Mutating a minibinder against FlgN

The target is the FlgN protein from an unclassified Treponema: MNEEFKIILEDENNLLDHITEEQSALRLAVEKKNWNDLMTSISEINLMSDAFKTLDTRREKLQKSINRDELASYSETLLNLRSKLLKCKAENKAFASYVSISRSFIQQVVEKALPQSRNKNYSRTGHIVQPQPQSVVVNQLF

The starting minibinder is: SEEEIKEKFEEFKKEADEFFNNKDLSPDEQIAKALMIISMALDIINMILEEPEISEELIEIAKQISKIVDKAVEIYEKAVNQ

Backbone model:
């Protein structure tokens, strides 16, 4: 039981490191518009995420049976795993945000920025507020 | 330039049509294609916004891009939730 718990923690750590690497590759593939790299990175992330979920279910069950003193010896390892998991989840959320923010940005350009740009005469008022589309999208992705 | 924007838009439409008409894509493939379409759309939108004067033709292109992106996002969201 203790040996299985230690092995699971090592396997989870390795999976999270590999997921992080593929999340970085996915960002690059989006920028390059590379279909094969996009497909590879998405497939690998999904496969490794499923493997992690299976291991983490088993880890949770085993952890309940470990006495308090022994569990304390894993404290730093567990905190490190939690930190890596939160980083992977934040990166996944950043990708979900990329899609929704990109749609919203394009809609705002069509509905607000382009009509205002054409309908405003600068000599009339001197002030036309333009969105900053490229900076907003880039900053929110990475 | 407006000419370069029109050329990229034609390429974008071709890629989008191929994506929407392909019924054999797995959920992961749908996610990948949707992301590629969105990235291409953002490039063209940014090029339009950089033009010193934005013609009615460029506004129409942006409207068509927005509709295509809406459809790509719908496919993306369905694929992610499977």
């Amino acid at each position: 039981m203790n040996e299985e718990f230690k092995i699971i923690l090592e396997d989870e750590n390795n999976l999270l490191d590999h997921i992080t690497e593929e999340q970085s590759a996915l960002r690059l593939a989006v920028e390059k518009k590379n279909w094969n790299d996009l497909m590879t990175s998405i497939s690998e992330i999904n496969l490794m995420s499923d493997a992690f979920k299976t291991l983490d279910t088993r880890r949770e069950k085993l952890q309940k049976s470990i006495n308090r003193d022994e569990l304390a010896s894993y404290s730093e390892t567990l905190l490190n795993l939690r930190s890596k998991l939160l980083k992977c989840k934040a990166e996944n959320k950043a990708f979900a945000s990329y899609v929704s923010i990109s749609r919203s940005f394009i809609q705002q350009v069509v509905e607000k920025a382009l009509p205002q740009s054409r309908n405003k005469n600068y000599s009339r008022t001197g002030h036309i507020v333009q969105p900053q589309p490229q900076s907003v999208v880039v900053n929110q992705l990475f | 330039s407006e000419e370069e924007i029109k050329e990229k838009f034609e390429e974008f439409k071709k890629e989008a049509d191929e994506f929407f008409n392909n019924k054999d894509l797995s959920p992961d493939e749908q996610i990948a294609k949707a992301l590629m379409i969105i990235s291409m759309a953002l490039d063209i939108i940014n090029m339009i916004l950089e033009e010193p004067e934005i013609s009615e033709e460029l506004i129409e292109i942006a409207k068509q891009i927005s509709k295509i992106v809406d459809k790509a996002v719908e496919i993306y969201e369905k694929a992610v939730n499977q």

All structures and effects described here are computed predictions, not measurements, and real binding may differ.

What do D28Q and M36Q do to the starting design? Computed binding is about the same, so the start remains the running best. Binder Gln28 touches target Ile42 and Asn46 but lacks the aspartate's hydrogen bond to Asn46 and its contact with Met39. Binder Gln36 lies against target Trp35, as methionine does.

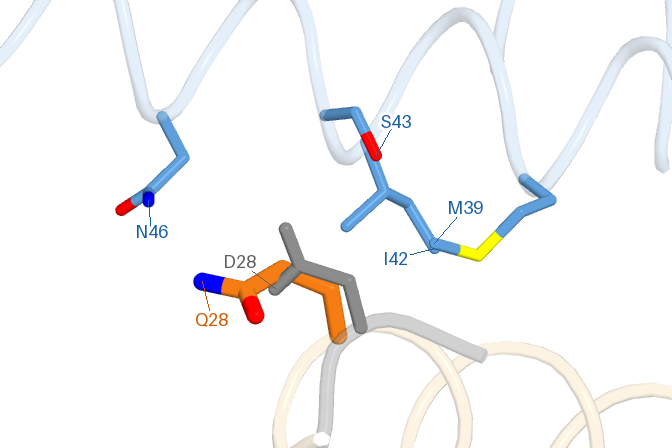
D28Q, with the old side chain in gray, the new one in orange, and target Met39, Ile42, Ser43 and Asn46 in blue. These views use one predicted model apiece and draw its polar contacts as dashes; the text goes by what most predictions agree on, which may be fewer bonds.

How about D28E, L42I and S55W together? This mutant is a far poorer predicted binder and cannot be placed reliably on the target. Binder Leu42 originally sits among target Tyr98, Ser102, Phe105 and Ile106. Isoleucine, branched near the backbone, may fit badly there, but any of the mutations could be responsible.

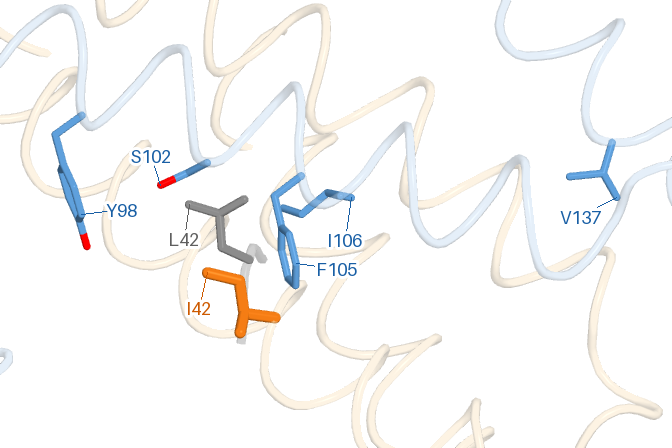
L42I beside target Tyr98, Ser102, Phe105 and Ile106.

What happens with E56Y and S66I? Predicted affinity hardly moves, and neither is kept. Binder Ile66, in helix 3, rests against target Ile106, Gln107 and Val110, which serine only grazes. Losses may offset this: binder position 56 leaves target Arg118, and binder Asp70 loses its hydrogen bond to target Gln107.

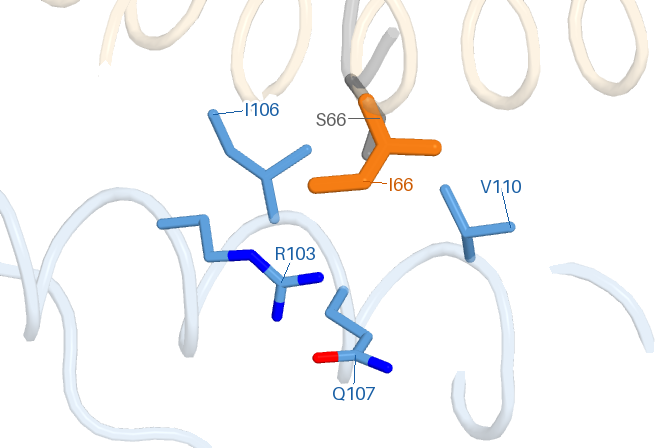
S66I near target Ile106, Gln107 and Val110.

And E29Q with I31V, both in helix 2? Computed binding stays level, and the running best stands. Binder Val31 still reaches target Ile42, while Gln29 gives up the glutamate's contacts with target Trp35 and Met39, suggesting that these contribute little.

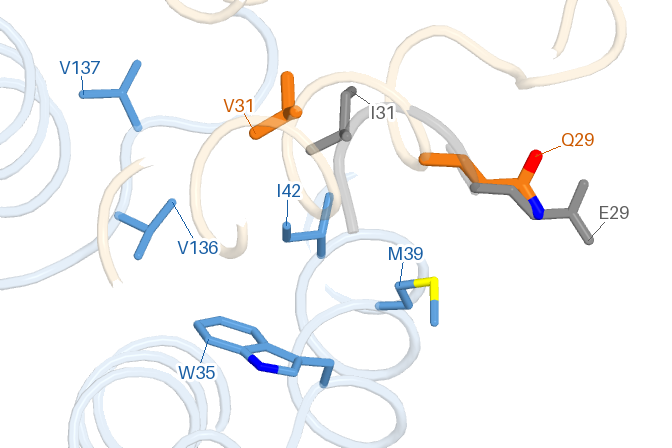
E29Q and I31V with target Trp35, Met39 and Ile42.

What comes of I48F and S55Q? The mutant is predicted to bind far more weakly, and no trustworthy complex emerges. Binder Ile48 touches target Leu114, where a ring may be too bulky. However, binder Ser55, a loop residue that just brushes target Arg118, is also replaced in the earlier mutant that cannot be placed, so it is another suspect.

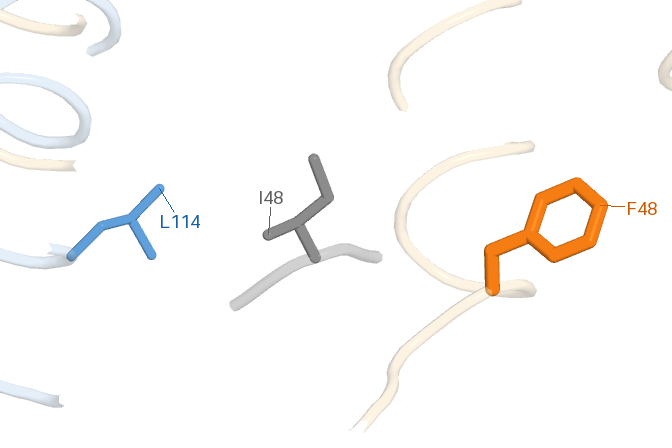
I48F laid onto the earlier design's pose, beside target Leu114.

How do A62V and Y76R fare? Predicted affinity is essentially unchanged, so both are dropped. Binder Val62 makes fuller contact with target Val110, and Arg76 keeps the tyrosine's contact with target Val99. Elsewhere, the binder loses some packing against target Ile106, Leu114 and Arg118.

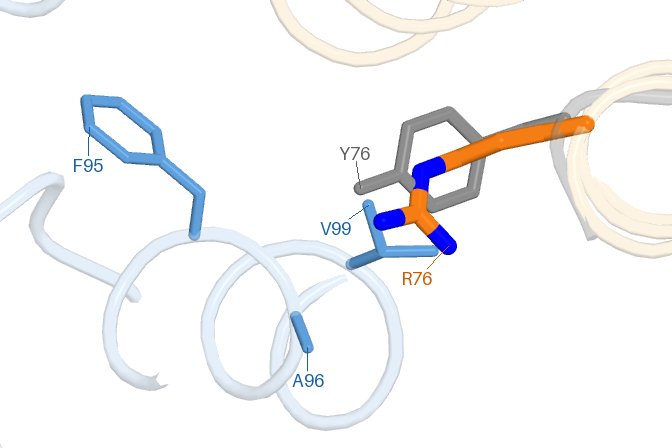
Y76R near target Phe95, Ala96 and Val99.

What follows from S39D and L42K? Computed binding goes up, and this mutant becomes the running best. Binder position 39 trades a hydrogen bond to the backbone of target Val30 for a salt bridge with target Lys33, which also pairs with binder Asp43. Binder Lys42 gives up leucine's contacts with target Phe105 and Ile106 but hydrogen bonds to Tyr98. These polar pairings plausibly explain the gain, though neither mutation is tested alone.

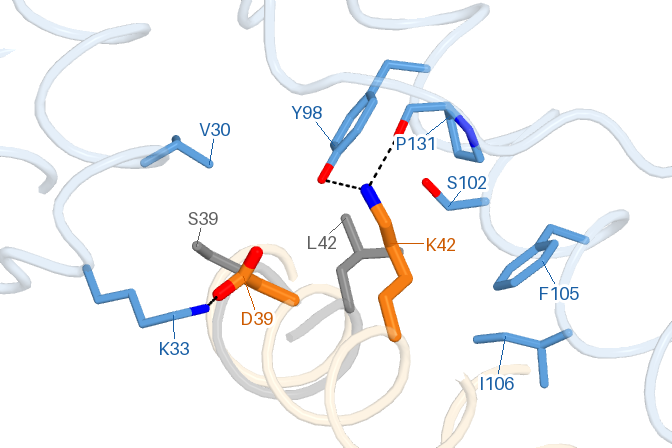
L42K and S39D among target Val30, Lys33, Tyr98, Ser102 and Phe105.

What if A32S and S66L are added? Predicted affinity holds steady, and neither is adopted. Binder Ser32 exchanges alanine's contact with target Leu38 for a hydrogen bond to the backbone of target Trp35. Binder Leu66 extends beyond target Val110 to Ile106 and Gln107. Hydrogen bonds to target Tyr98 and Gln107 disappear, perhaps cancelling the gains.

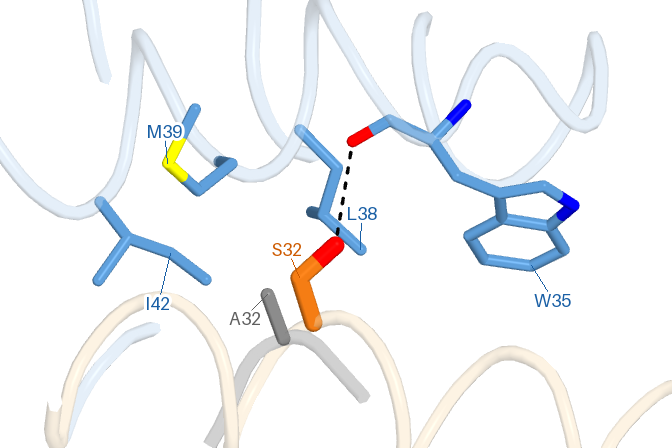
A32S beside target Trp35, Leu38 and Met39.

What about A32S with V73A and Y76F? The mutant is predicted to bind about as tightly as the running best, which stays. Binder Ser32 again bonds to the backbone of target Trp35. Binder Ala73 keeps target Arg103 but loses Val99, while binder Phe76 adds target Phe95 and Ala96 to the tyrosine's Val99 contact. Opposing effects could be hidden in the total.

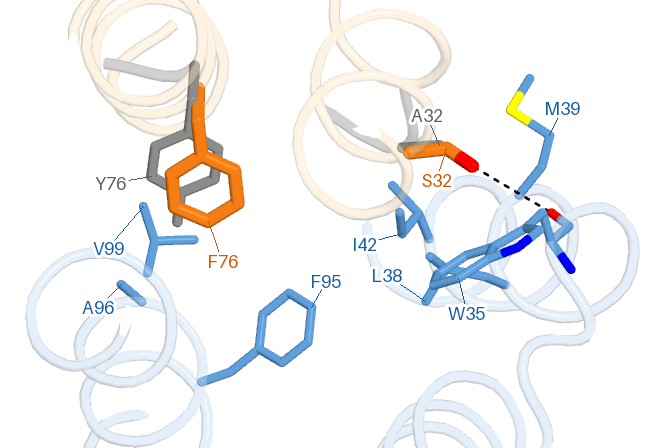
A32S and Y76F with target Trp35, Met39, Phe95, Ala96 and Val99.

How does the binder respond to I31Y and K33R? Predicted affinity is much lower. Binder position 31 moves from target Ile42 to Phe95, while binder Arg33 stays on target Trp35. The binder shifts, and its Asp28, Ala32 and Leu35 lose target Ile42, Met39 and Leu38, respectively. Tyrosine may be too large for the original arrangement.

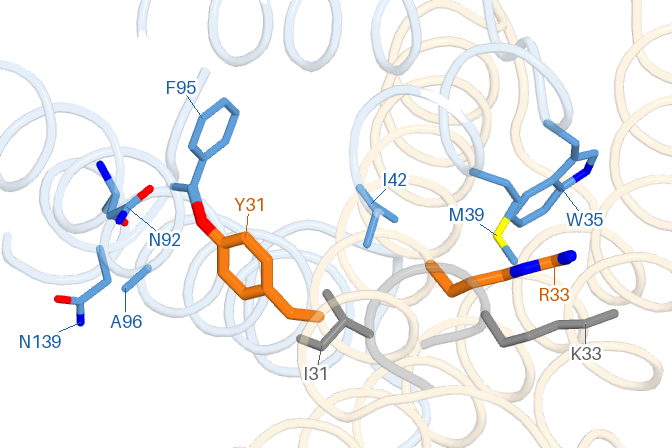
I31Y and K33R near target Trp35, Ile42 and Phe95.

What is the effect of E29K, M36F and D43S? Computed binding goes down. Binder Lys29 and Phe36 preserve the contacts with target Met39 and Trp35, but binder Ser43 cannot maintain the salt bridge to target Lys33. That missing charge pair is the likeliest cause.

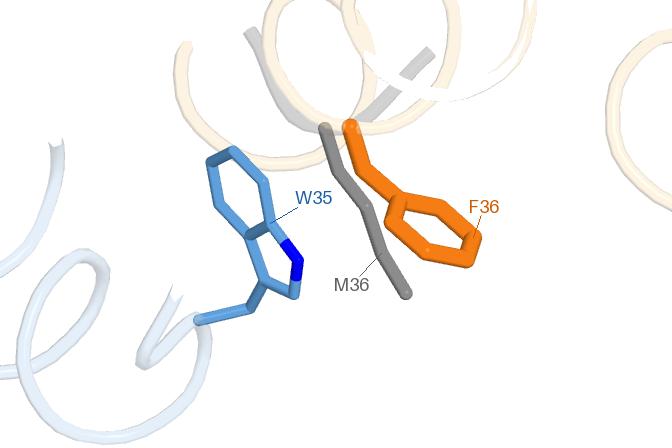
M36F beside target Trp35.

Where do L35F, V73A and E74D lead? The mutant is a better predicted binder, and all three mutations enter the running best. Binder Leu35 touches target Leu38 and Phe95, whereas phenylalanine also reaches Val30, Trp35, Tyr98 and Val99, apparently filling a hydrophobic pocket. Binder Ala73 loses target Val99, but binder Asp74 forms a salt bridge with target Arg103, where the longer glutamate has no stable contact. Both ring and charge may contribute.

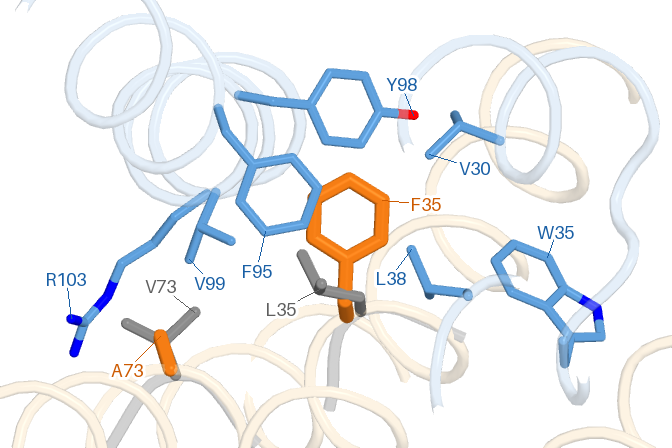
L35F and V73A among target Val30, Trp35, Leu38, Phe95, Tyr98, Val99 and Arg103.

How do I31E, M36L and I38T compare? This mutant is predicted to bind more weakly. The new side chains still touch target Ile42, Trp35 and Val99, respectively, and binder Glu31 adds a hydrogen bond to target Asn46. Placing polar groups against hydrophobic residues may cost more than that bond returns, and binder Phe35 also loses target Phe95.

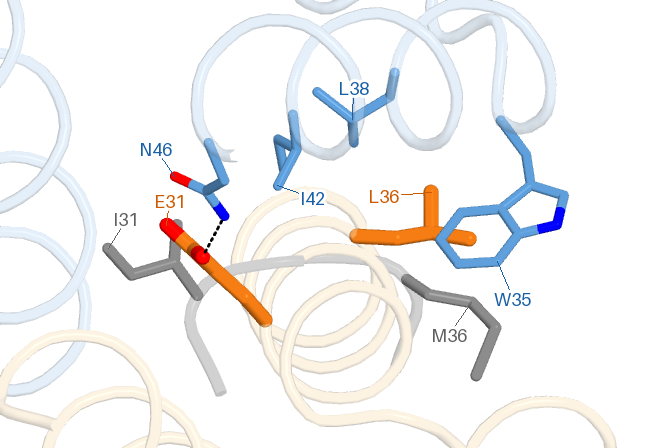
I31E and M36L with target Trp35, Ile42 and Asn46.

What does A32S do alongside D70N? Predicted affinity is lower. Binder Asp70 has a salt bridge to target Arg103 and a hydrogen bond to Gln107; neutral asparagine offers only a hydrogen bond to Arg103. Binder Ser32 makes the same backbone bond as in the mutants that leave computed binding level, so suspicion falls on the lost charge.

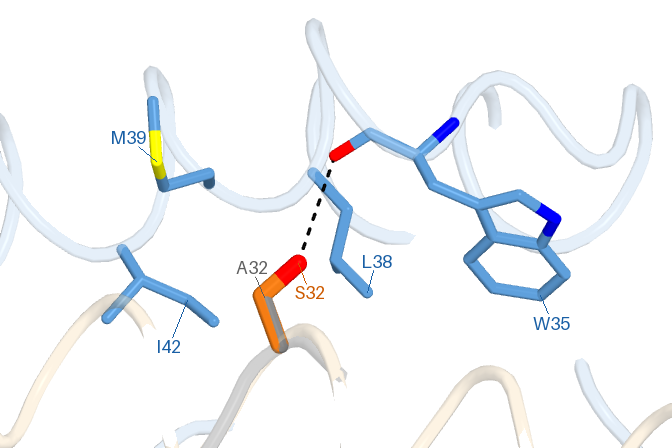
A32S near target Trp35 and Met39, with the old binder laid onto the new pose.

What happens when E56D accompanies Y76F? The mutant is predicted to bind more tightly and becomes the running best. Neither acid at binder position 56 holds a lasting contact. Binder Phe76 again spreads from target Val99 onto Phe95 and Ala96, suggesting that a ring without the hydroxyl better suits this nonpolar patch.

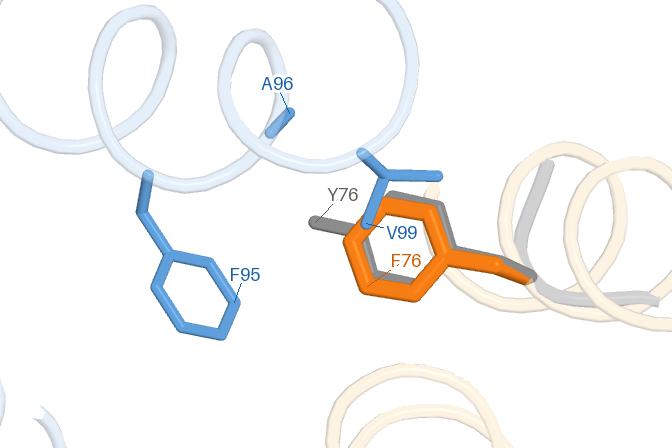
Y76F near target Phe95, Ala96 and Val99, with the old binder laid onto the new pose.

And F35H with D56P? Computed binding goes down sharply. Binder His35 stays in the pocket but loses target Trp35 and Val99, and its smaller, polar ring probably suits those surroundings poorly. Binder Pro56 has no stable target contact, though it could disturb helix 3.

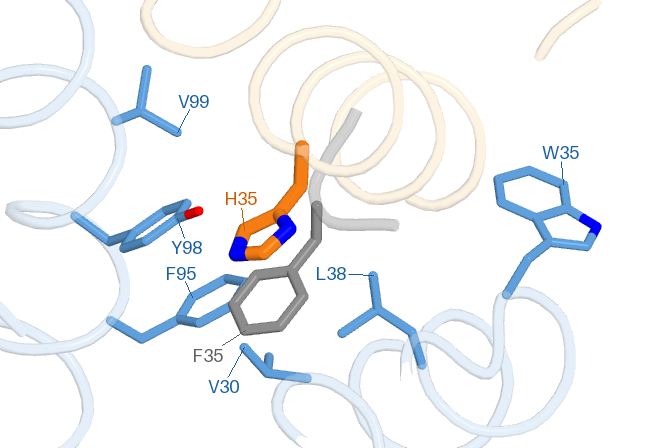
F35H among target Val30, Trp35, Leu38, Phe95, Tyr98 and Val99.

What results from D28E and V69F? The mutant is a much poorer predicted binder. Binder Glu28 retains the hydrogen bond to target Asn46, and binder Phe69 adds target Ser102 to Arg103 and Ile106, so these contacts do not explain the drop. The larger residues may strain the fit, since binder Phe35 loses target Val99 and binder Ala73 loses target Arg103.

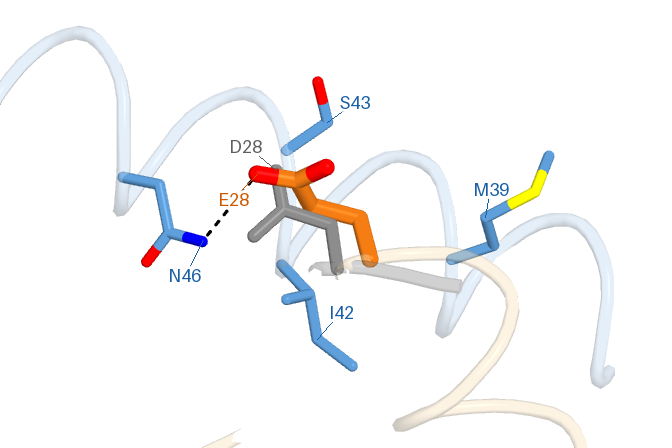
D28E beside target Met39, Ile42, Ser43 and Asn46.

The best design overall carries L35F, S39D, L42K, E56D, V73A, E74D and Y76F. It is a far better predicted binder than the start, with a confidently modelled interface.

Its sequence is: SEEEIKEKFEEFKKEADEFFNNKDLSPDEQIAKAFMIIDMAKDIINMILEEPEISDELIEIAKQISKIVDKAADIFEKAVNQ

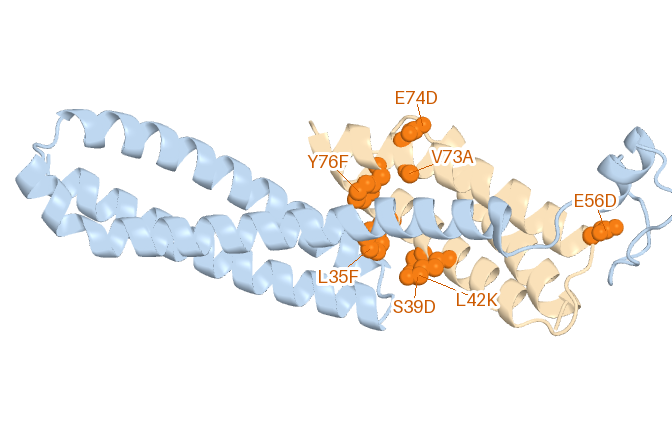
The final complex, with the target in pale blue, the binder in pale orange and side chains that differ from the start as orange spheres.

Against this target, the predictions favor hydrophobic packing supported by charge pairs, although every mutation is judged in combination with others. They favor phenylalanine at binder position 35, in the pocket that includes target Trp35, Phe95 and Tyr98, and at binder position 76, against target Phe95, Ala96 and Val99. Aspartates at binder positions 39 and 43 meet target Lys33, and those at 70 and 74 meet target Arg103. Binder Lys42 ends up against target Phe105, binder Asp28 hydrogen bonds to target Asn46, and the binder's aliphatic Ile31, Ile38, Ile45, Leu49 and Val69 supply further packing.

The predictions disfavor mutants that remove the charge at binder position 43 or 70, put a polar ring at 35, make 31 and 38 polar together, or bring large aromatics to 31, 48 or 69. Glutamate at 28, isoleucine at 42, proline at 56 and replacements for Ser55 also warrant caution. Extra hydrophobic contact at 62 or 66 brings no predicted gain in the combinations tried.